# Design review: a nanobody against a Geodermatophilaceae DUF6318 protein

The surface covered by this nanobody, on a DUF6318 domain-containing protein from Geodermatophilaceae, consisted mainly of a helix rich in charged and polar residues, neighboring strands bearing hydrophobic side chains, and a glycine-rich loop. All structures were generated by a model, and the effects on binding were predicted from them rather than measured.

Target sequence: MTRRWSLRLLACLGAGALVLTGCSEKQEASDALPSSSSAAPTEDELPPLGPEDMPMPEEARTQDAAGAEAFVRYYIDLINRTSTVMDAKPLRDLSDGCRDCDRIATNTEADGAAGHSYRGGEIEIASFPAPLLKESTASIALRINQAPLSVVDAAGQSIDGGSDAYTDLPAGIGLAWDASRSTWLMTDFTVG

Starting nanobody: QVQLVESGGGMVQPGGSLRLSCAASGFHFSRFSMSWVRRAPGKGPEWVSYIYSGGGITSYADSVEGRFTISRDNAKNTLYLQMNSLKPEDTALYYCARESHFLTLLLDWWGQGTQVTVSS

The predicted pose of the binder on its target:
Amino acid sequence: MTRRWSLRLLACLGAGALVLTGCSEKQEASDALPSSSSAAPTEDELPPLGPEDMPMPEEARTQDAAGAEAFVRYYIDLINRTSTVMDAKPLRDLSDGCRDCDRIATNTEADGAAGHSYRGGEIEIASFPAPLLKESTASIALRINQAPLSVVDAAGQSIDGGSDAYTDLPAGIGLAWDASRSTWLMTDFTVG
Amino acid sequence: QVQLVESGGGMVQPGGSLRLSCAASGFHFSRFSMSWVRRAPGKGPEWVSYIYSGGGITSYADSVEGRFTISRDNAKNTLYLQMNSLKPEDTALYYCARESHFLTLLLDWWGQGTQVTVSS
């Protein structure tokens, strides 16, 4: 049983208002491309996103189901990256109003400041059903596994605070498209 | 074995106050973030409040913010929920829950719960 079962989750997607693609509002009408502004960067010209050691893949930069899936896989990779580099800034940078994304980031930062780090704890996607797309949002109900996690101190000694393995956990994902950066953003990440 | 034991529930009139306690044993309490979750009659579980393992970082459901205060005493292995300005809608079984530390924010251990009843 998780805290994600509360009624607050009913409002967390922010998806009640569809953001019209450029095709419906004509703010990008000069070129009629839904994924671009009037001078939108090509894929060669898109500003890089994500940390230098793990840049966002080009395939996550499209406003469609394939892009949404690629973005979610990349975000999970960023979560797994925090267990080795204790840098959670990318999780905040690529989310918007995602309370649990922020909590993962805050916990990682606080542990890092205490001189702790993580071993194991890798998340693996067990199943990834097709995203449910609306114009500017996506929803995904995936299943994940997590390897056992240990917390280690600055001397490399294992300390309490880790977890056992988890298998086949349901995970609810909410995404919103950010046209200004040509990327998805996490808006909800609910496990269990 | 991890154990979480809630206490301090009871019956109170609207506008009243209660303080819930949760005694933790079987793990290093100070290493785990903790939550309060409640289950009202006929409803599923609702997350109420969160506190980081070291204290000082907290969050609350919109329905309780400003009225409830979560705290912890890591020296006594005890979690608290101060509930003020109670409403009939706060009537529920209140659970203390341990959070998975890393990524999943999974509540991996739960207490048995303590009943809070707010009625005139």

Numbering is sequential along each chain and follows no antibody scheme. Every substitution was in the binder, and each mutant was compared with its parent, the best design at that point.

## CDR2 and CDR3 along the helix

Y50R+F102L+L107N came out behind in the prediction and was dropped. In the parent, binder Y50 lay against target R103 and hydrogen-bonded to target N107, F102 rested on target Y118, and L107 had no consistent partner. The mutant could not be placed reliably. An arginine beside target R103 may have been repelled, but the three effects could not be separated.

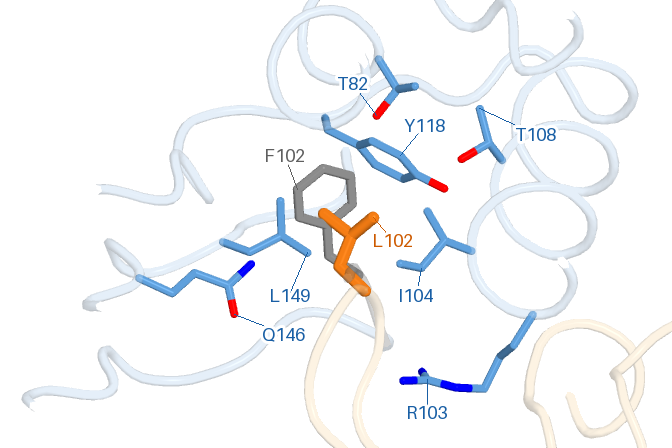
F102L is shown with the old side chain in gray, the new one in orange, and target residues including Y118 and L149 in blue. Each close-up shows one of several predicted models, with close polar atoms joined by dashes; the discussion ignores those that don't recur across predictions.

S100G was disfavored by the calculation, so the starting design remained the parent. The CDR3 serine had touched target Y166, and with glycine no dependable binding pose emerged. Added flexibility may have unsettled this version of the loop.

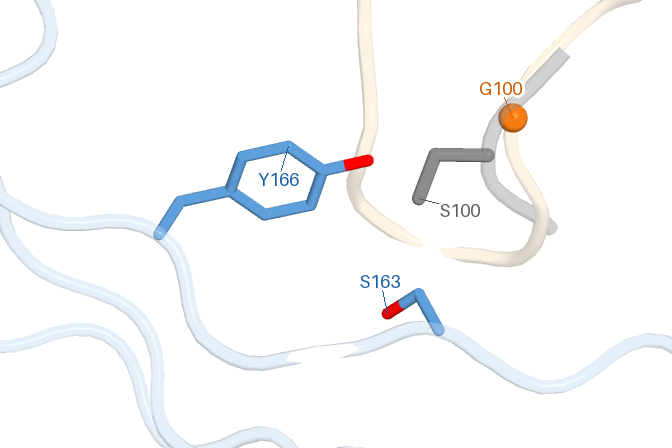
S100G is shown beside target S163 and Y166.

With S59Q, the modelled interface improved, and the mutant became the parent. Glutamine kept the CDR2 serine's hydrogen bond to target R103 and also packed against that arginine, probably thanks to its longer reach. Nearby, binder Y52 gained contact with target D111 and a hydrogen bond to its backbone.

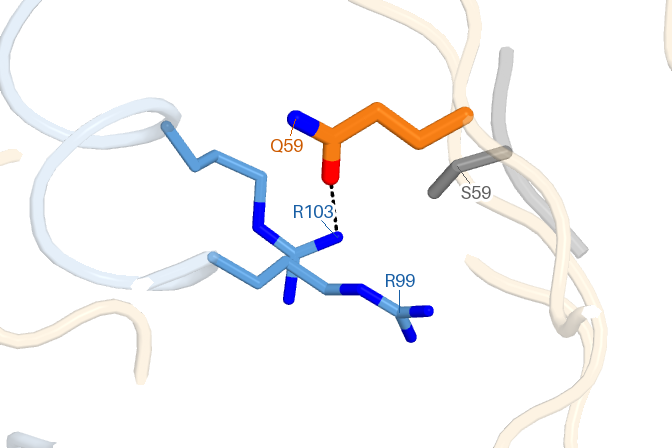
S59Q is shown with target R99 and R103.

F102P was far superior by the score and was carried forward with S59Q. Like the phenylalanine, proline met target Y118 and L149, but the binder shifted and its L103 gained contact with target T82. The compact ring, which restricts the backbone, may have shaped CDR3 to sit better on this hydrophobic patch.

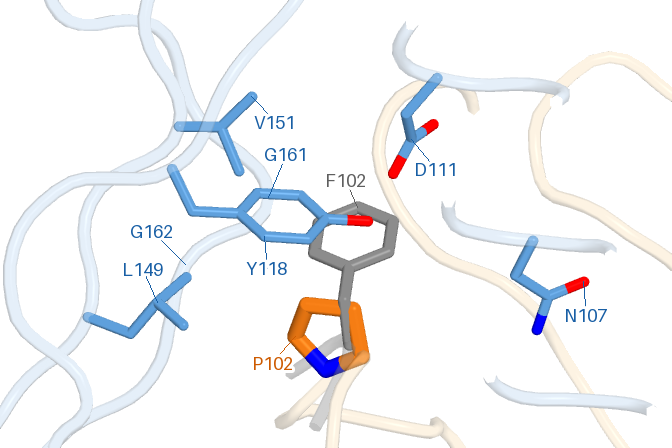
F102P is shown among target N107, Y118, L149 and V151.

## The CDR3 core and the CDR1 rim

The modelled interface deteriorated sharply with S35G+L103I+T104V, which was set aside. Binder L103 had reached target I79, T82, S83 and Y118, whereas isoleucine retained only Y118. Valine preserved the packing of T104 against target I123, Q146 and V191 but lacked the hydroxyl to bond with Q146. Position 35 had no regular partner in either form, and binder P102 gained a backbone hydrogen bond to target N107. Either CDR3 loss could have contributed.

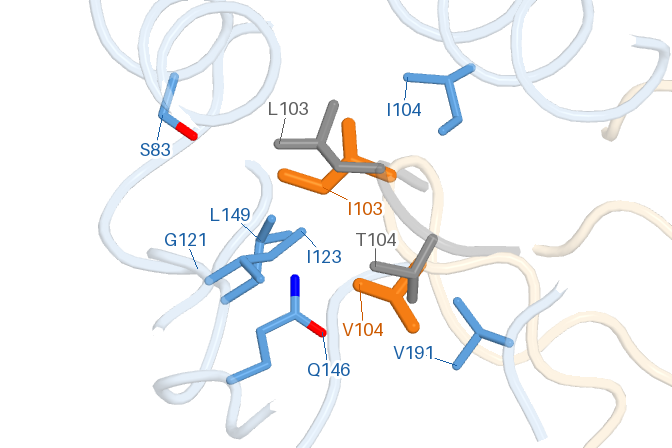
L103I+T104V is shown with target S83, I123, Q146 and V191.

S100G, repeated on the parent carrying Q59 and P102, came out about level in the prediction and was not adopted. Serine here leaned on target S163, while glycine only grazed target G161, G162 and S163. Binder L106 picked up target V191, and H101 lost its hydrogen bond to target Q146. The cost of glycine apparently depended on the surrounding sequence.

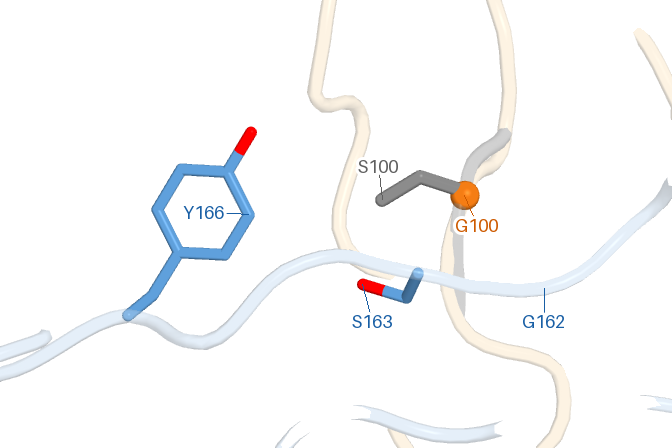
S100G is shown near target G162, S163 and Y166.

H28R made little difference by the score, and histidine stayed. Arginine maintained this CDR1 position's contact with target D160, but not the hydrogen bond, and formed no salt bridge despite its charge. The bond from binder H101 to target Q146 also disappeared. Neither bond seemed essential.

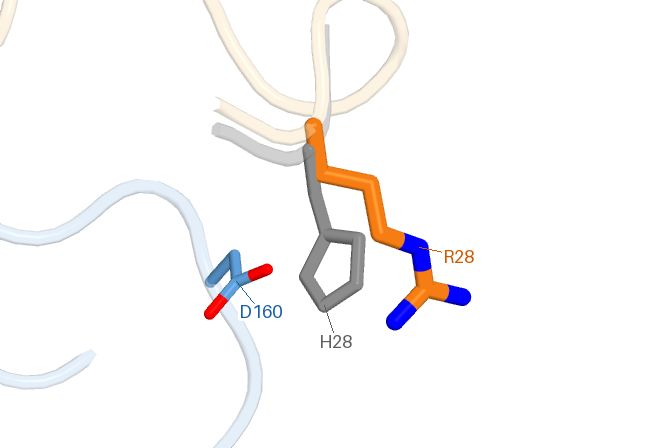
H28R is shown next to target D160.

The calculation strongly disfavored L105Y, leaving the parent in place. Leucine had fitted against D100, R103 and I104 on the target helix. Tyrosine gave up D100, added contacts and hydrogen bonds with target R8 and N107, and was accompanied by a bond from binder S100 to target Y166. These gains did not explain the result, though the large polar ring may have fitted poorly where an aliphatic group had been.

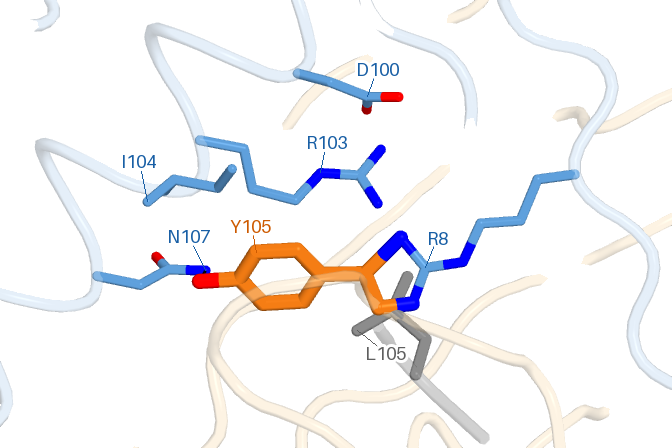
L105Y is shown with target R8, D100, R103, I104 and N107.

## Between the helix and the strands

E99W+S100G+L106V came out ahead in the prediction and became the parent. Tryptophan replaced a salt bridge to target R103 with packing, plausibly because a broad aromatic ring suits arginine's flat, charged end. G100 skimmed the target's glycine-rich loop, and V106 kept leucine's contacts with target Y166 and L169.

Binder P102 gained packing and a backbone hydrogen bond with target N107, H101 exchanged target Q146 for G162, and Q59 lost its hydrogen bond to target R103. No single substitution could be credited.

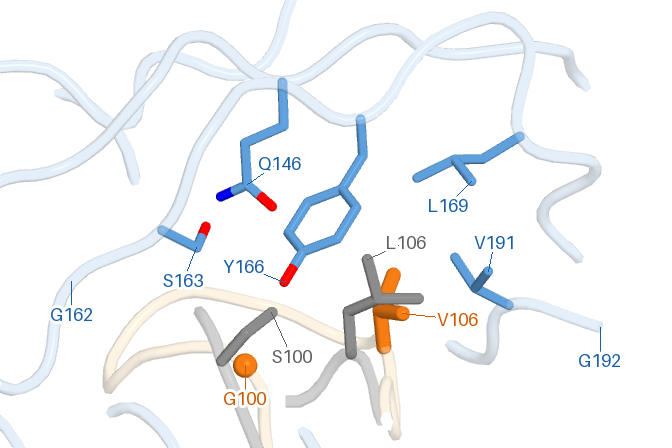
L106V+S100G is shown with target G162, S163, Y166 and L169.

Q59S+W99E+D108Y was far inferior by the score and was discarded. Binder Q59 and W99 had both pressed against target R103, while D108 hydrogen-bonded to target Y166. The model found no convincing placement for the mutant, so its contacts were unknown. Disturbing both sites together may have been too costly.

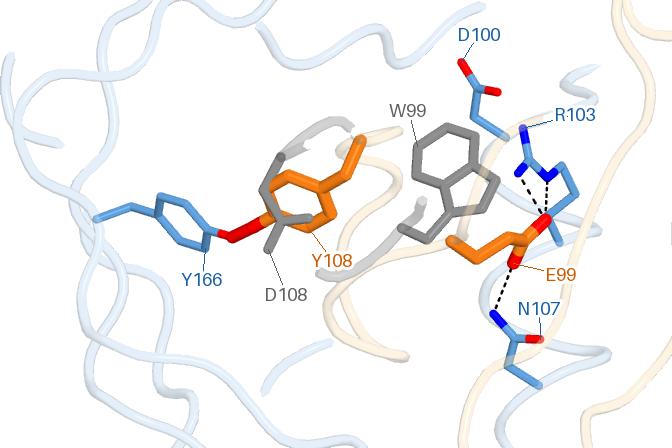
W99E+D108Y is shown with target R103, N107 and Y166.

L105P fell far behind in the prediction, so leucine was kept. Both residues contacted target D100, F189 and V191. Elsewhere, binder P102 lost its packing against target N107 and V151, H101 returned from target G162 to Q146, and R31 gained target I159. Proline's backbone constraint may have distorted the loop at this position, even though its own partners were unchanged.

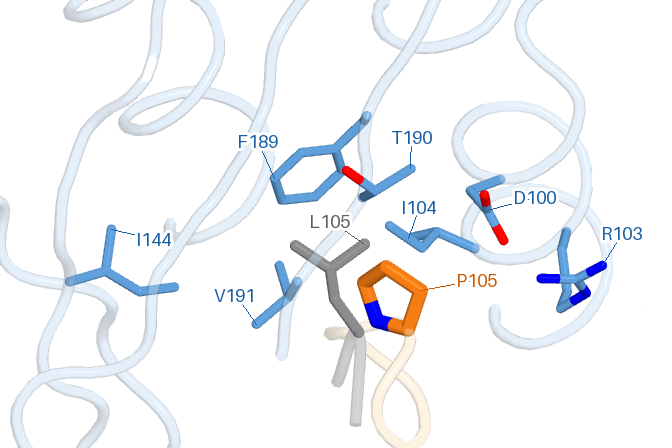
L105P is shown against target D100, F189 and V191.

With F32Y+S33T+P102V, the modelled interface deteriorated greatly, and the parent stood. Y32 added a hydrogen bond to the backbone of target G161, and position 33 remained only marginally in touch with target N107. Valine held on to target Y118 but lost proline's contacts with target N107 and V151, including the backbone hydrogen bond. Binder L105 also left target D100, while H101 gained target G161. Losing proline was a plausible cause, although it was not isolated.

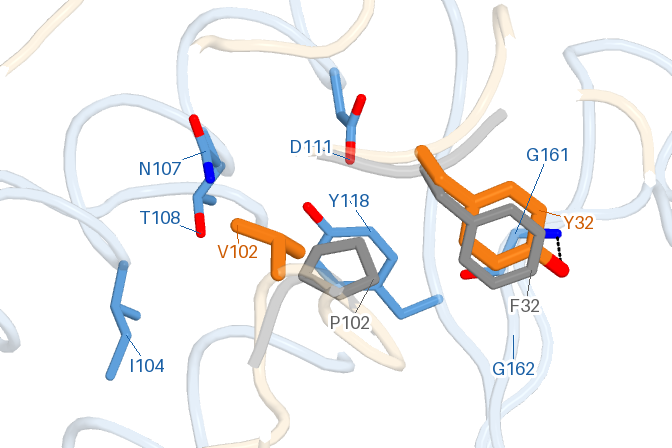
P102V+F32Y is shown with target N107, Y118 and G161.

Q59S+W99E+T104Y was heavily disfavored by the calculation and went no further. S59 and E99 scarcely reached target R103. Tyrosine kept a hydrogen bond to target Q146 and spread over target I123, L169 and V191, but the backbone bond from position 104 to target R103 vanished, as did that from binder L103 to target Q146. The added hydrophobic contact apparently could not offset a looser hold on the helix.

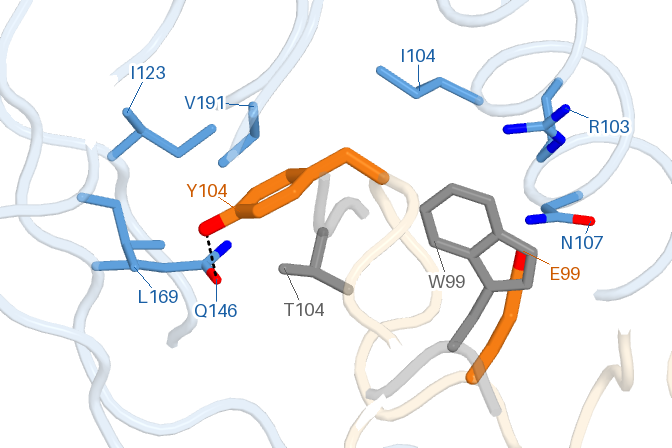
T104Y+W99E is shown with target R103, I123, Q146, L169 and V191.

## The CDR1 and CDR2 flanks

H28T+Y50V+T104G came out far behind in the prediction and was rejected. T28 still hydrogen-bonded to target D160. Valine at 50 hardly reached target R103 and lost the bond to target N107, while G104 kept its backbone bond to target R103 but lost the bond to target Q146. Binder Y52 shifted from target A110 and D111 toward R103. The losses in CDR2 and CDR3 seemed likelier causes than the CDR1 change.

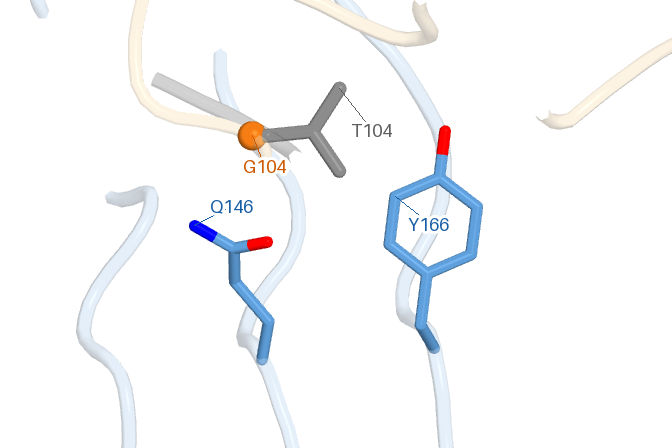
T104G is shown with target Q146 and Y166.

H28N left the modelled interface essentially unchanged, and the parent was retained. Asparagine reproduced histidine's packing and hydrogen bond with target D160, suggesting again that this rim position accepted different polar side chains.

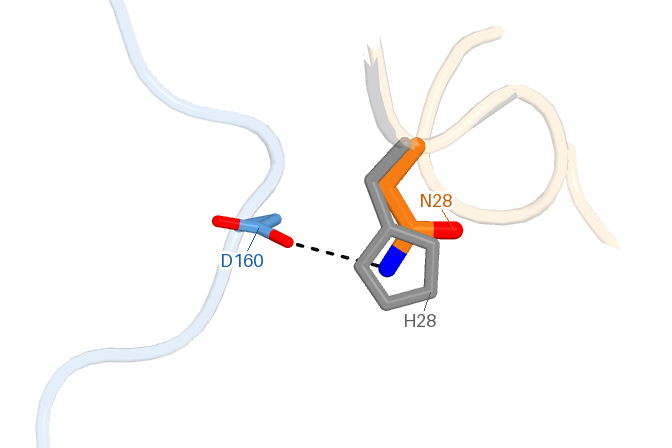
H28N is shown beside target D160.

By the score, Y52F was greatly inferior, and tyrosine stayed. It had lain against target A110 and D111 and hydrogen-bonded to the aspartate. Phenylalanine, lacking the hydroxyl, settled on target T106, N107 and A110 instead. New contacts from binder Q59 to target R99 and from L105 to target I104 did not compensate. This single substitution suggested that the hydroxyl anchored CDR2 to the helix.

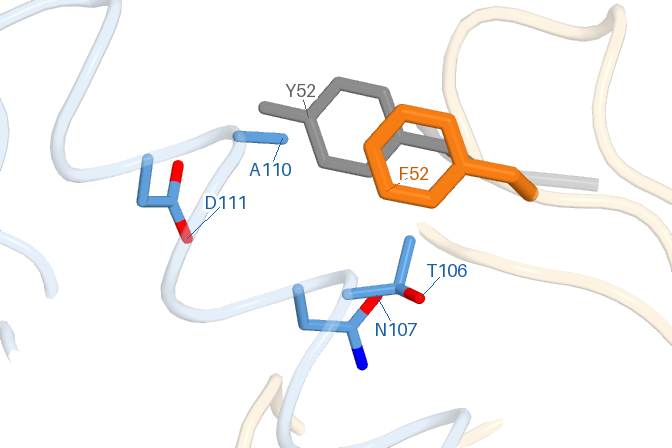
Y52F is shown with target T106, N107, A110 and D111.

H28V+I57R+T104G was strongly disfavored by the calculation and was not kept. V28 still met target D160, bonding through its backbone. Arginine retained isoleucine's contact with target T106 but brought a positive charge near target R92. G104 lost the hydrogen bonds to target R103 and Q146, and binder D108 lost its bond to target Y166. Charge repulsion and weaker CDR3 anchoring may both have contributed.

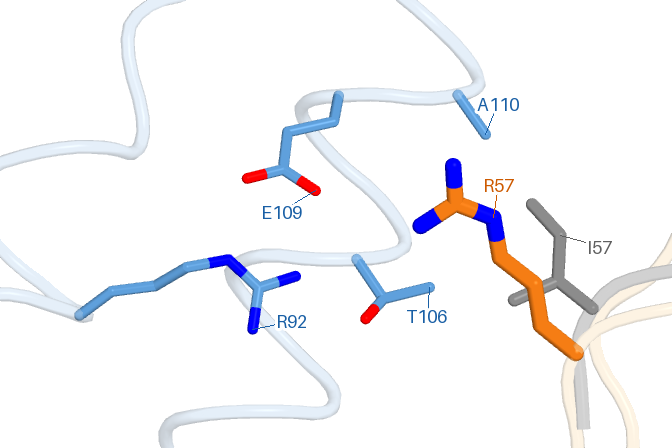
I57R is shown with target R92, T106, E109 and A110.

## The whole interface

The best design carried S59Q+E99W+S100G+F102P+L106V. It came out far ahead of the starting nanobody in the prediction, with a confidently modelled interface.

Final sequence: QVQLVESGGGMVQPGGSLRLSCAASGFHFSRFSMSWVRRAPGKGPEWVSYIYSGGGITQYADSVEGRFTISRDNAKNTLYLQMNSLKPEDTALYYCARWGHPLTLVLDWWGQGTQVTVSS

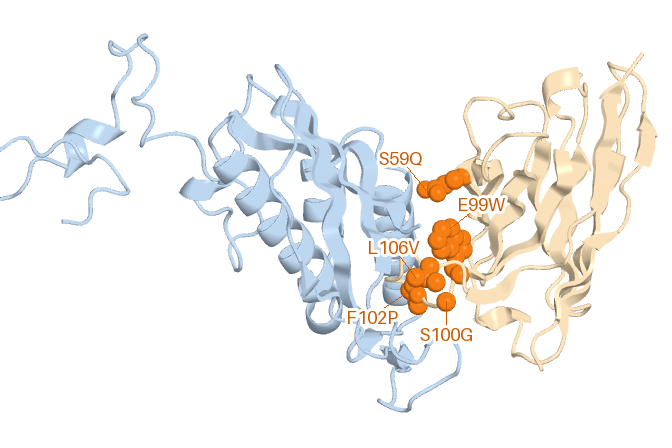
The final complex is shown with the target in pale blue, the binder in pale orange, and side chains that differ from the start as orange spheres.

Along the target helix, the predictions favored glutamine at binder position 59, against target R103, and tyrosine at 52, with its hydroxyl available to target D111. Binder Y50 and W99 added aromatic packing on target R103, although neither was tested alone, and W99 was favored as a set with G100 and V106.

In CDR3, they favored proline at 102, against target N107, Y118 and V151, and leucine at 105, against target D100, F189 and V191. Combined mutants gave less direct support for leucine at 103, a small hydrogen-bonding threonine at 104 facing target Q146, and aspartate at 108 facing target Y166. Binder position 28 tolerated histidine, asparagine or arginine.

The clearest changes to avoid, by the calculation, were removing the Y52 hydroxyl and placing tyrosine or proline at 105. Replacing P102 or T104, or putting arginine at 50 or 57 near the target's own arginines, also looked unfavorable, though only in combination with other substitutions.